Researcher: The target is a transglutaminase-like domain-containing protein from Chloroflexota, possibly just one domain of it. The site spans an exposed strand and the neighbouring helices and loops, and the binder is an 83-residue minibinder.

Target sequence: MGKLLFMLETESQRRGLIQPGQDIDAKAAFALVRDMPYQRASSRAPEAVIQEWRGTCSGKHYLLDRIFEEEGMESKVIMCTHRFTEETTANYPSELREVVARGPVPDVHTYVRLKTDAGWMTVDATWPAKTEPLGMTVNS

Starting binder: MEGLTEDELILELIKEALKDFDYEIIGVLPDGSIYIELKDKSLDIYDKIEETMKKHGVKVFNSGERFIKKFSKLENKLDEKIQ

Co-folded model of the target and the binder:
Amino acid sequence: MGKLLFMLETESQRRGLIQPGQDIDAKAAFALVRDMPYQRASSRAPEAVIQEWRGTCSGKHYLLDRIFEEEGMESKVIMCTHRFTEETTANYPSELREVVARGPVPDVHTYVRLKTDAGWMTVDATWPAKTEPLGMTVNS
Amino acid sequence: MEGLTEDELILELIKEALKDFDYEIIGVLPDGSIYIELKDKSLDIYDKIEETMKKHGVKVFNSGERFIKKFSKLENKLDEKIQ
Repeated sequence: MGKLLFMLETESQRRGLIQPGQDIDAKAAFALVRDMPYQRASSRAPEAVIQEWRGTCSGKHYLLDRIFEEEGMESKVIMCTHRFTEETTANYPSELREVVARGPVPDVHTYVRLKTDAGWMTVDATWPAKTEPLGMTVNS
Repeated sequence: MEGLTEDELILELIKEALKDFDYEIIGVLPDGSIYIELKDKSLDIYDKIEETMKKHGVKVFNSGERFIKKFSKLENKLDEKIQ
């Protein structure tokens, strides 16, 4: 068990998110990180994200990439450009749709590609499960 | 400068910002989306890109900050309602 996975396990237990003595694997780590609030931590450093229990896409995915690497998995950090548009935000609350009221808004997204026996897969833990009613895409 | 689309300018600025970092452009799609593998996983990359964009008057990250602020308020309201 690598350092960051152990830290995540310890902090998850302290917060009552897992049972005492419960070990977590990579799939459980994904779900725990995904469900952290989507908010900036004091930095993107993996330790800060764990300790403060919050992150945006860059913080969450730097953490997951390091966890996967420490566990002997092969992963890549991908950065891509995209735009928030009226079409892509159609299901969001009006407060968020106001962001694109004057036209498309460019943004930079960060996620992970993880190598599995079946090939490379996309890992995107951006949106917590509790935010699905707001129109966010929650992955599992 | 003249004749560059916004997407082409963004790509050139990303290349400039990342010139001292190990990265690979893995795709530039017809819709203008740019995909980059960050091989040098430095925490400074985002600050460097933002600095470079700002110097050239491109507001990519500033626009995203407004979204994050609004989203955080809605996320906090979900927590209050559950209590």

Modeller: All structures and binding effects here are computed, not measured. Each mutant is compared with the parent, the best design so far.

Researcher: Binder Tyr46, in helix 2, touches target Arg44, Ser58, Tyr62 and Met79 and hydrogen-bonds to Thr110. What does Tyr46→Ala do?

Modeller: The mutant ranks about level, so the parent stays. Alanine keeps only the Arg44 contact, while binder Ile14 meets target Met79. The ring seems dispensable despite its many neighbours.

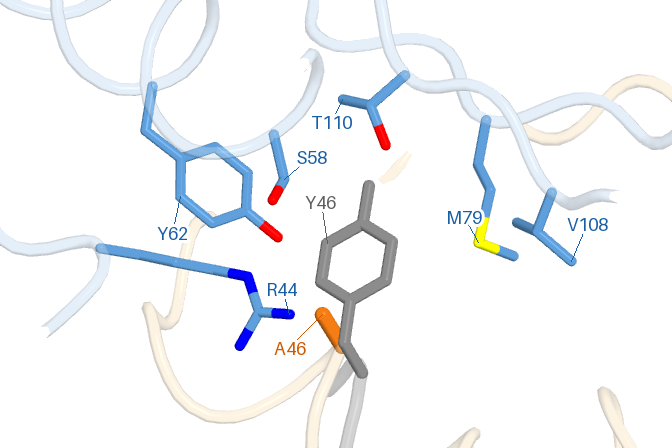
Tyr46→Ala, with the old side chain gray, the new one orange and target residues blue, including Arg44, Tyr62 and Met79. Here and below, any dashes link polar atoms that lie close in one sampled model; the text follows the consensus of the predictions, so the two can differ.

Researcher: Binder Asp7, in helix 1, forms a salt bridge with target Arg83. And Asp7→Glu?

Modeller: Predicted affinity is essentially unchanged. Glutamate keeps the bridge, which apparently accommodates either length of acid.

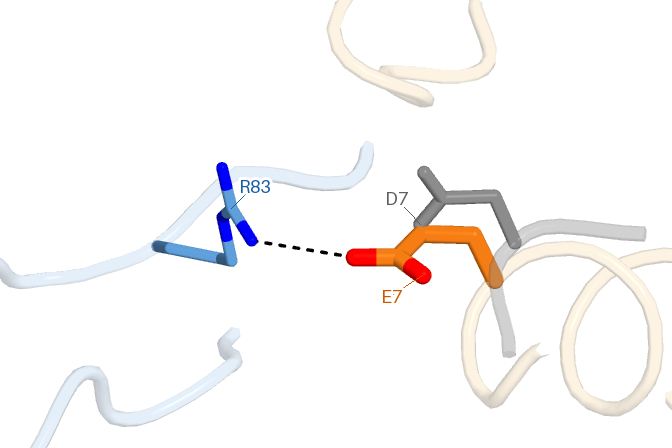
Asp7→Glu beside target Arg83.

Researcher: What about Asp47→Asn, in helix 2, where the aspartate pairs with target Arg44?

Modeller: The modelled interface holds steady. Neutral asparagine only grazes Arg44, so either that salt bridge adds little or small shifts elsewhere compensate.

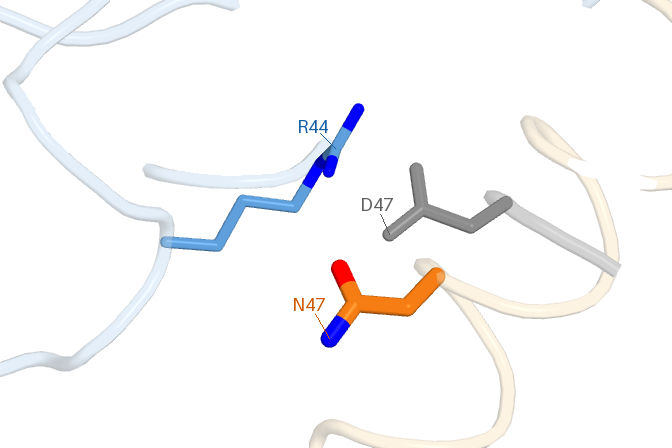
Asp47→Asn beside target Arg44.

Researcher: In helix 3, binder Glu75 touches target Pro37 and Lys130 and hydrogen-bonds to the Tyr38 backbone. How does Glu75→Leu fare?

Modeller: It ranks alongside the parent. Leucine rests against target Thr131 instead, perhaps trading a polar interaction for packing of similar worth.

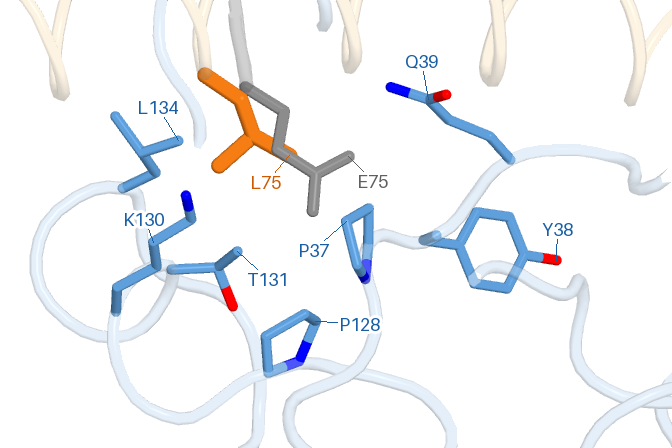
Glu75→Leu with target Pro37, Tyr38, Lys130 and Thr131.

Researcher: Take Ile34→Lys with Ser42→Val. Binder Ile34, in strand 2, touches target Thr81 and bonds to it through the backbone; binder loop residue Ser42 has a backbone hydrogen bond to target Tyr62.

Modeller: Together they leave predicted affinity about the same. Valine only brushes Tyr62, and binder Lys41 picks up a bond there. The new lysine retains the Thr81 bonds, probably because strand pairing relies on the main chain.

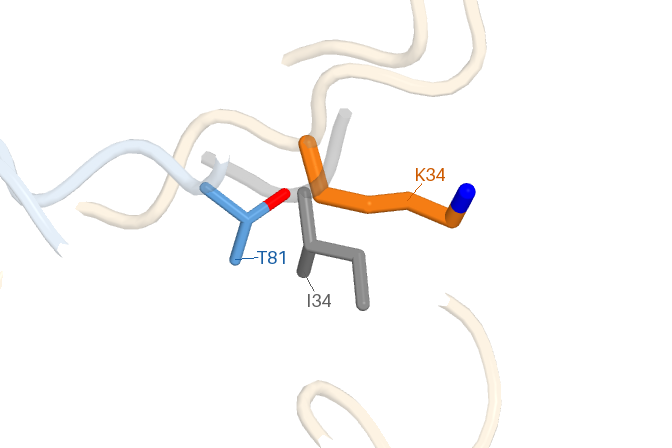
Ile34→Lys beside target Thr81.

Researcher: What if Tyr46→Lys replaces the ring lying among target Arg44, Tyr62 and Met79?

Modeller: The ranking hardly moves. Lysine makes only glancing contact with target Arg44, Cys57, Asp107 and Val108, again suggesting that the ring gives little net benefit.

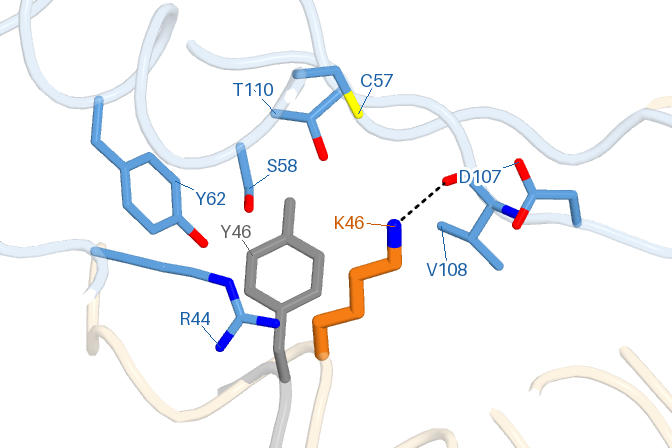
Tyr46→Lys with target Arg44, Cys57, Tyr62, Asp107 and Val108.

Researcher: And Asp7→Gly with Asp79→Glu? These aspartates, in helices 1 and 3, pair with target Arg83 and Lys130 respectively.

Modeller: The modelled interface is about as good as before. Glycine gives up its bridge, while glutamate keeps the other and lies along Lys130. The Arg83 pairing looks optional.

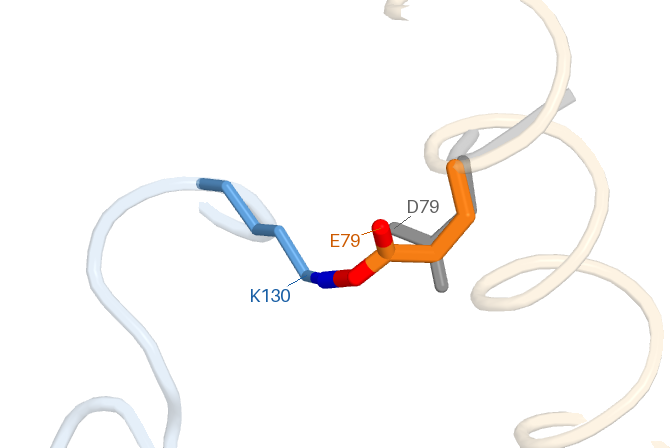
Asp79→Glu beside target Lys130.

Researcher: Binder Leu74, in helix 3, sits against target Pro93, Glu95, Leu96 and Leu134. What follows from Leu74→Thr?

Modeller: There is no real change in predicted affinity. The smaller threonine keeps only Leu134. Binder Ile68 and Lys70 gain contact with target Tyr38 and Leu96 respectively, which may offset the loss.

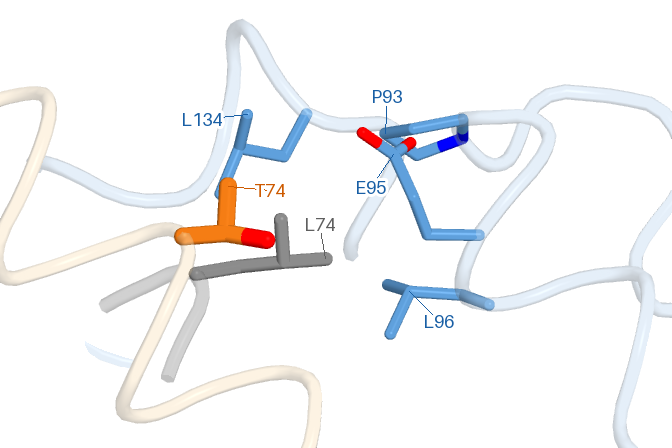
Leu74→Thr with target Pro93, Glu95, Leu96 and Leu134.

Researcher: Asp7→Phe puts a ring in place of the acid facing target Arg83. How does that rank?

Modeller: Roughly level with the parent. Phenylalanine finds no lasting partner. As with glycine, losing the bridge seems cheap, perhaps because water competes for those charges.

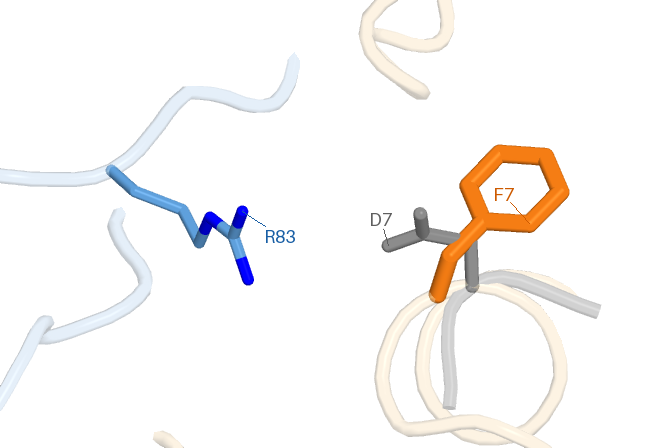
Asp7→Phe beside target Arg83.

Researcher: Binder Ile26, in strand 1, leans on target Ile78. What about Ile26→Met?

Modeller: The modelled interface neither improves nor deteriorates appreciably. Flexible methionine makes no consistent target contact, suggesting that this position is peripheral.

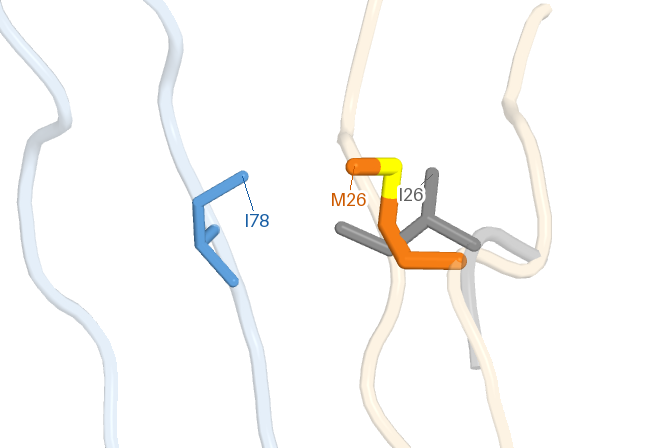
Ile26→Met beside target Ile78.

Researcher: And Leu78→Phe, in helix 3, where leucine touches target Thr131 and Leu134?

Modeller: Predicted affinity stays about where it is. The ring has no stable contact, so this packing probably matters little. The starting design is still the parent.

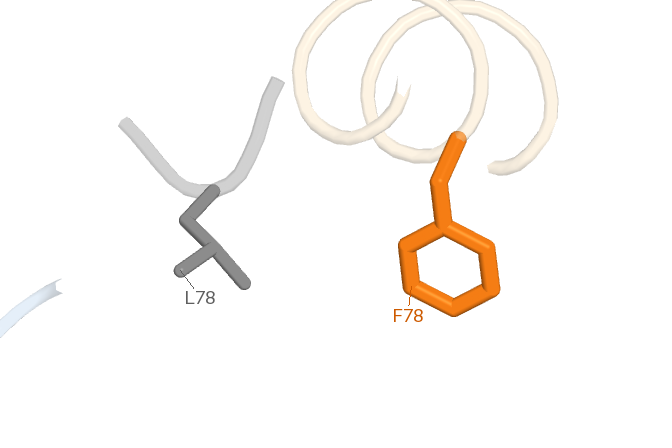
Leu78→Phe, with the old binder laid onto the new pose and no target residue near enough to draw.

Researcher: Binder Ile68, also in helix 3, just skims target Tyr38, Arg40 and Thr56. What does Ile68→Leu do?

Modeller: The mutant ranks higher and becomes the parent. Leucine settles against those same residues, and binder Ile14 meets target Met79. Moving the side chain's branch one carbon outward probably lets the same nonpolar volume fit this surface better.

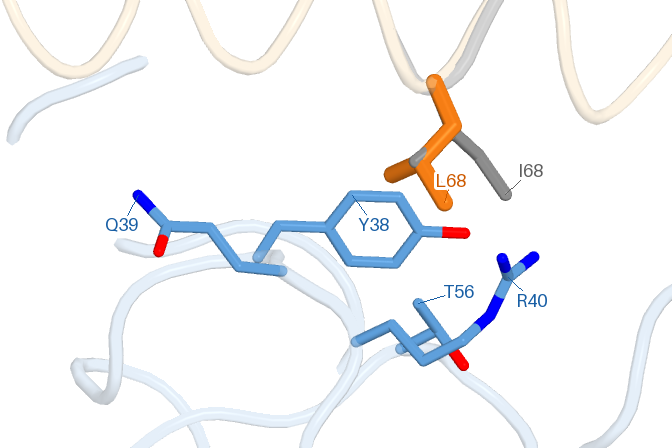
Ile68→Leu with target Tyr38, Gln39, Arg40 and Thr56.

Researcher: Binder Val60, in a loop, now contacts target Pro106, Asp107 and Val108. How about Val60→Leu?

Modeller: Predicted affinity increases, and Leu60 is carried forward. Its partners are the same, and binder Ile14 loses target Met79, so the contacts do not explain the gain. The longer side chain may fill the space more snugly.

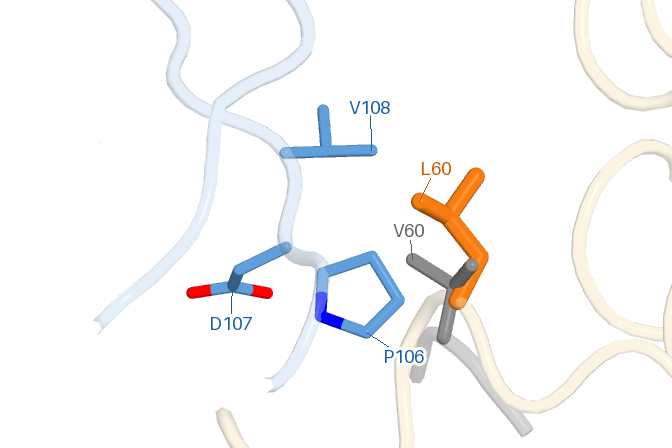
Val60→Leu with target Pro106, Asp107 and Val108.

Researcher: Consider Ile26→Leu with Tyr46→Ala. The isoleucine touches target Ile78; the tyrosine touches target Arg44, Ser58, Tyr62 and Met79 and bonds to Thr110.

Modeller: The modelled interface improves, and both mutations join the parent. Leu26 scarcely reaches Ile78, while Ala46 touches Arg44 and Tyr62 and makes a backbone hydrogen bond to the latter. Binder Ile10 and Ile14 gain target Pro106 and Met79 respectively. Less bulk may let the helices settle, but alanine alone is neutral in the starting design, so neither mutation can take sole credit.

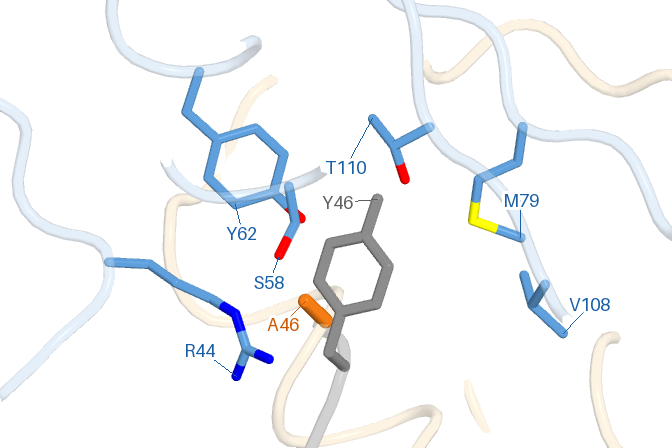
Tyr46→Ala with target Arg44, Ser58, Tyr62, Met79 and Thr110.

Researcher: Binder Ile14, in helix 1, now rests on target Met79. What happens with Ile14→Phe?

Modeller: It ranks lower and is dropped. The ring reaches target Thr81 as well as Met79, but among other shifts, binder Ile10 loses target Pro106 and binder Lys41 loses its salt bridge to target Glu69. The added bulk may displace its neighbours.

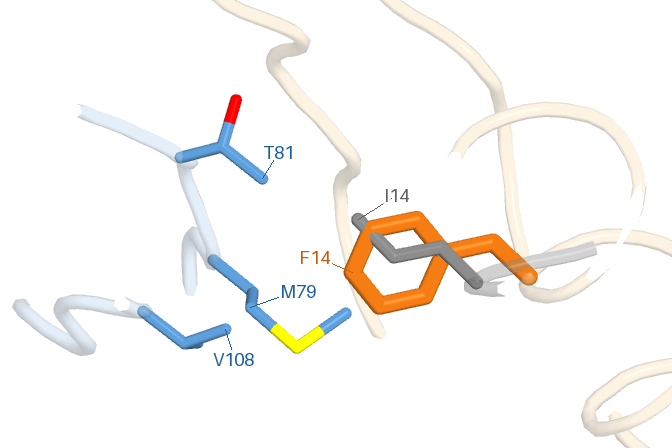
Ile14→Phe with target Met79, Thr81 and Val108.

Researcher: Binder Leu60 touches target Pro106 and Asp107 in this parent. And the reversion, Leu60→Val?

Modeller: Predicted affinity decreases sharply, so leucine stays. Valine keeps both partners, but binder Lys41, Ile49 and Phe61 lose contact with target Val77, Val108 and Thr89 respectively. Leucine wins in both backgrounds, possibly because valine, branched close to the backbone, shapes the loop less suitably.

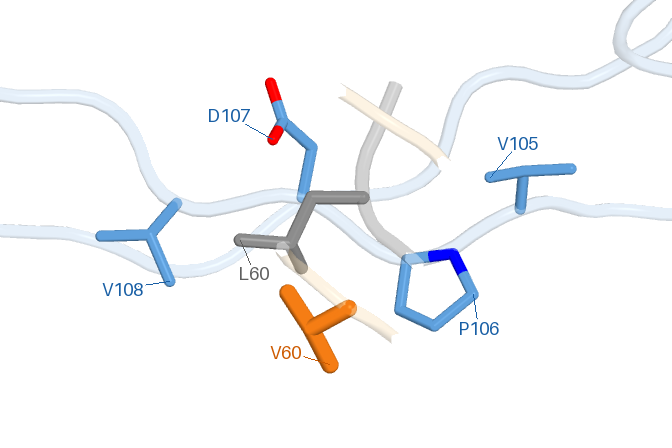
Leu60→Val with target Val105, Pro106, Asp107 and Val108.

Researcher: What about Phe61→Leu with Lys70→Phe? Binder loop residue Phe61 now nestles among target Phe84, Thr89, Tyr92, Val99, Val100 and Val105, with backbone bonds to Pro106 and Asp107. Binder Lys70, in helix 3, pairs with target Glu98 and touches Val99.

Modeller: The modelled interface deteriorates greatly, and neither is kept. Leu61 retains only Phe84, Val99, Val105 and the Pro106 bond. Phe70 loses the salt bridge and touches target Glu95. An underfilled hydrophobic pocket, the missing charge pair, or both could be responsible.

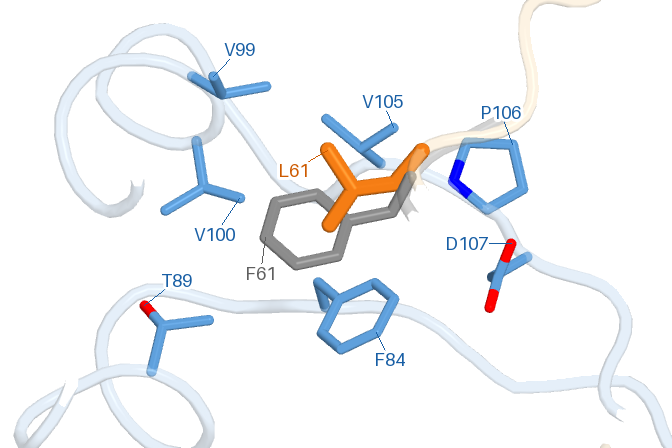
Phe61→Leu with target Phe84, Thr89, Val99, Val100 and Val105.

Researcher: Which design is best overall?

Modeller: The one carrying Ile26→Leu, Tyr46→Ala, Val60→Leu and Ile68→Leu. It ranks far higher than the start, and its interface is confidently predicted.

Final binder: MEGLTEDELILELIKEALKDFDYEILGVLPDGSIYIELKDKSLDIADKIEETMKKHGVKLFNSGERFLKKFSKLENKLDEKIQ

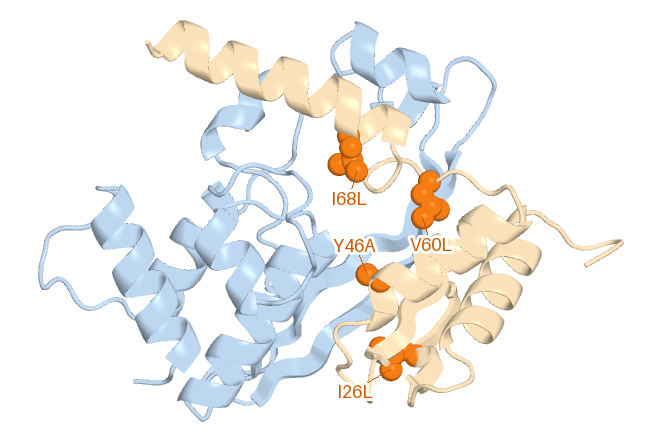
The final complex, with the target pale blue, the binder pale orange and side chains that differ from the start as orange spheres.

Researcher: What does this target want from a binder?

Modeller: The predictions favor a paired strand supported by well-fitted nonpolar side chains. Binder residues 34, 36 and 38 bond backbone to backbone with target Thr81, Met79 and Val77. Binder Phe67 and Phe71 cover target Tyr38, Leu96 and Trp127, though no mutant tests those rings.

The clearest preferences are leucine at binder position 60, against target Pro106 and Asp107, and leucine at 68, against target Tyr38 and Arg40. In that background, a small alanine at 46 together with leucine at 26 is favored. So is keeping the binder's aromatic Phe61 and positive Lys70, although their separate contributions are unknown.

The predictions argue against valine at 60, a bulky ring at 14, and the Leu61 and Phe70 combination. Binder positions 7, 47, 74, 75 and 78 tolerate the substitutions tried in the starting design, so a visible contact does not necessarily add predicted affinity.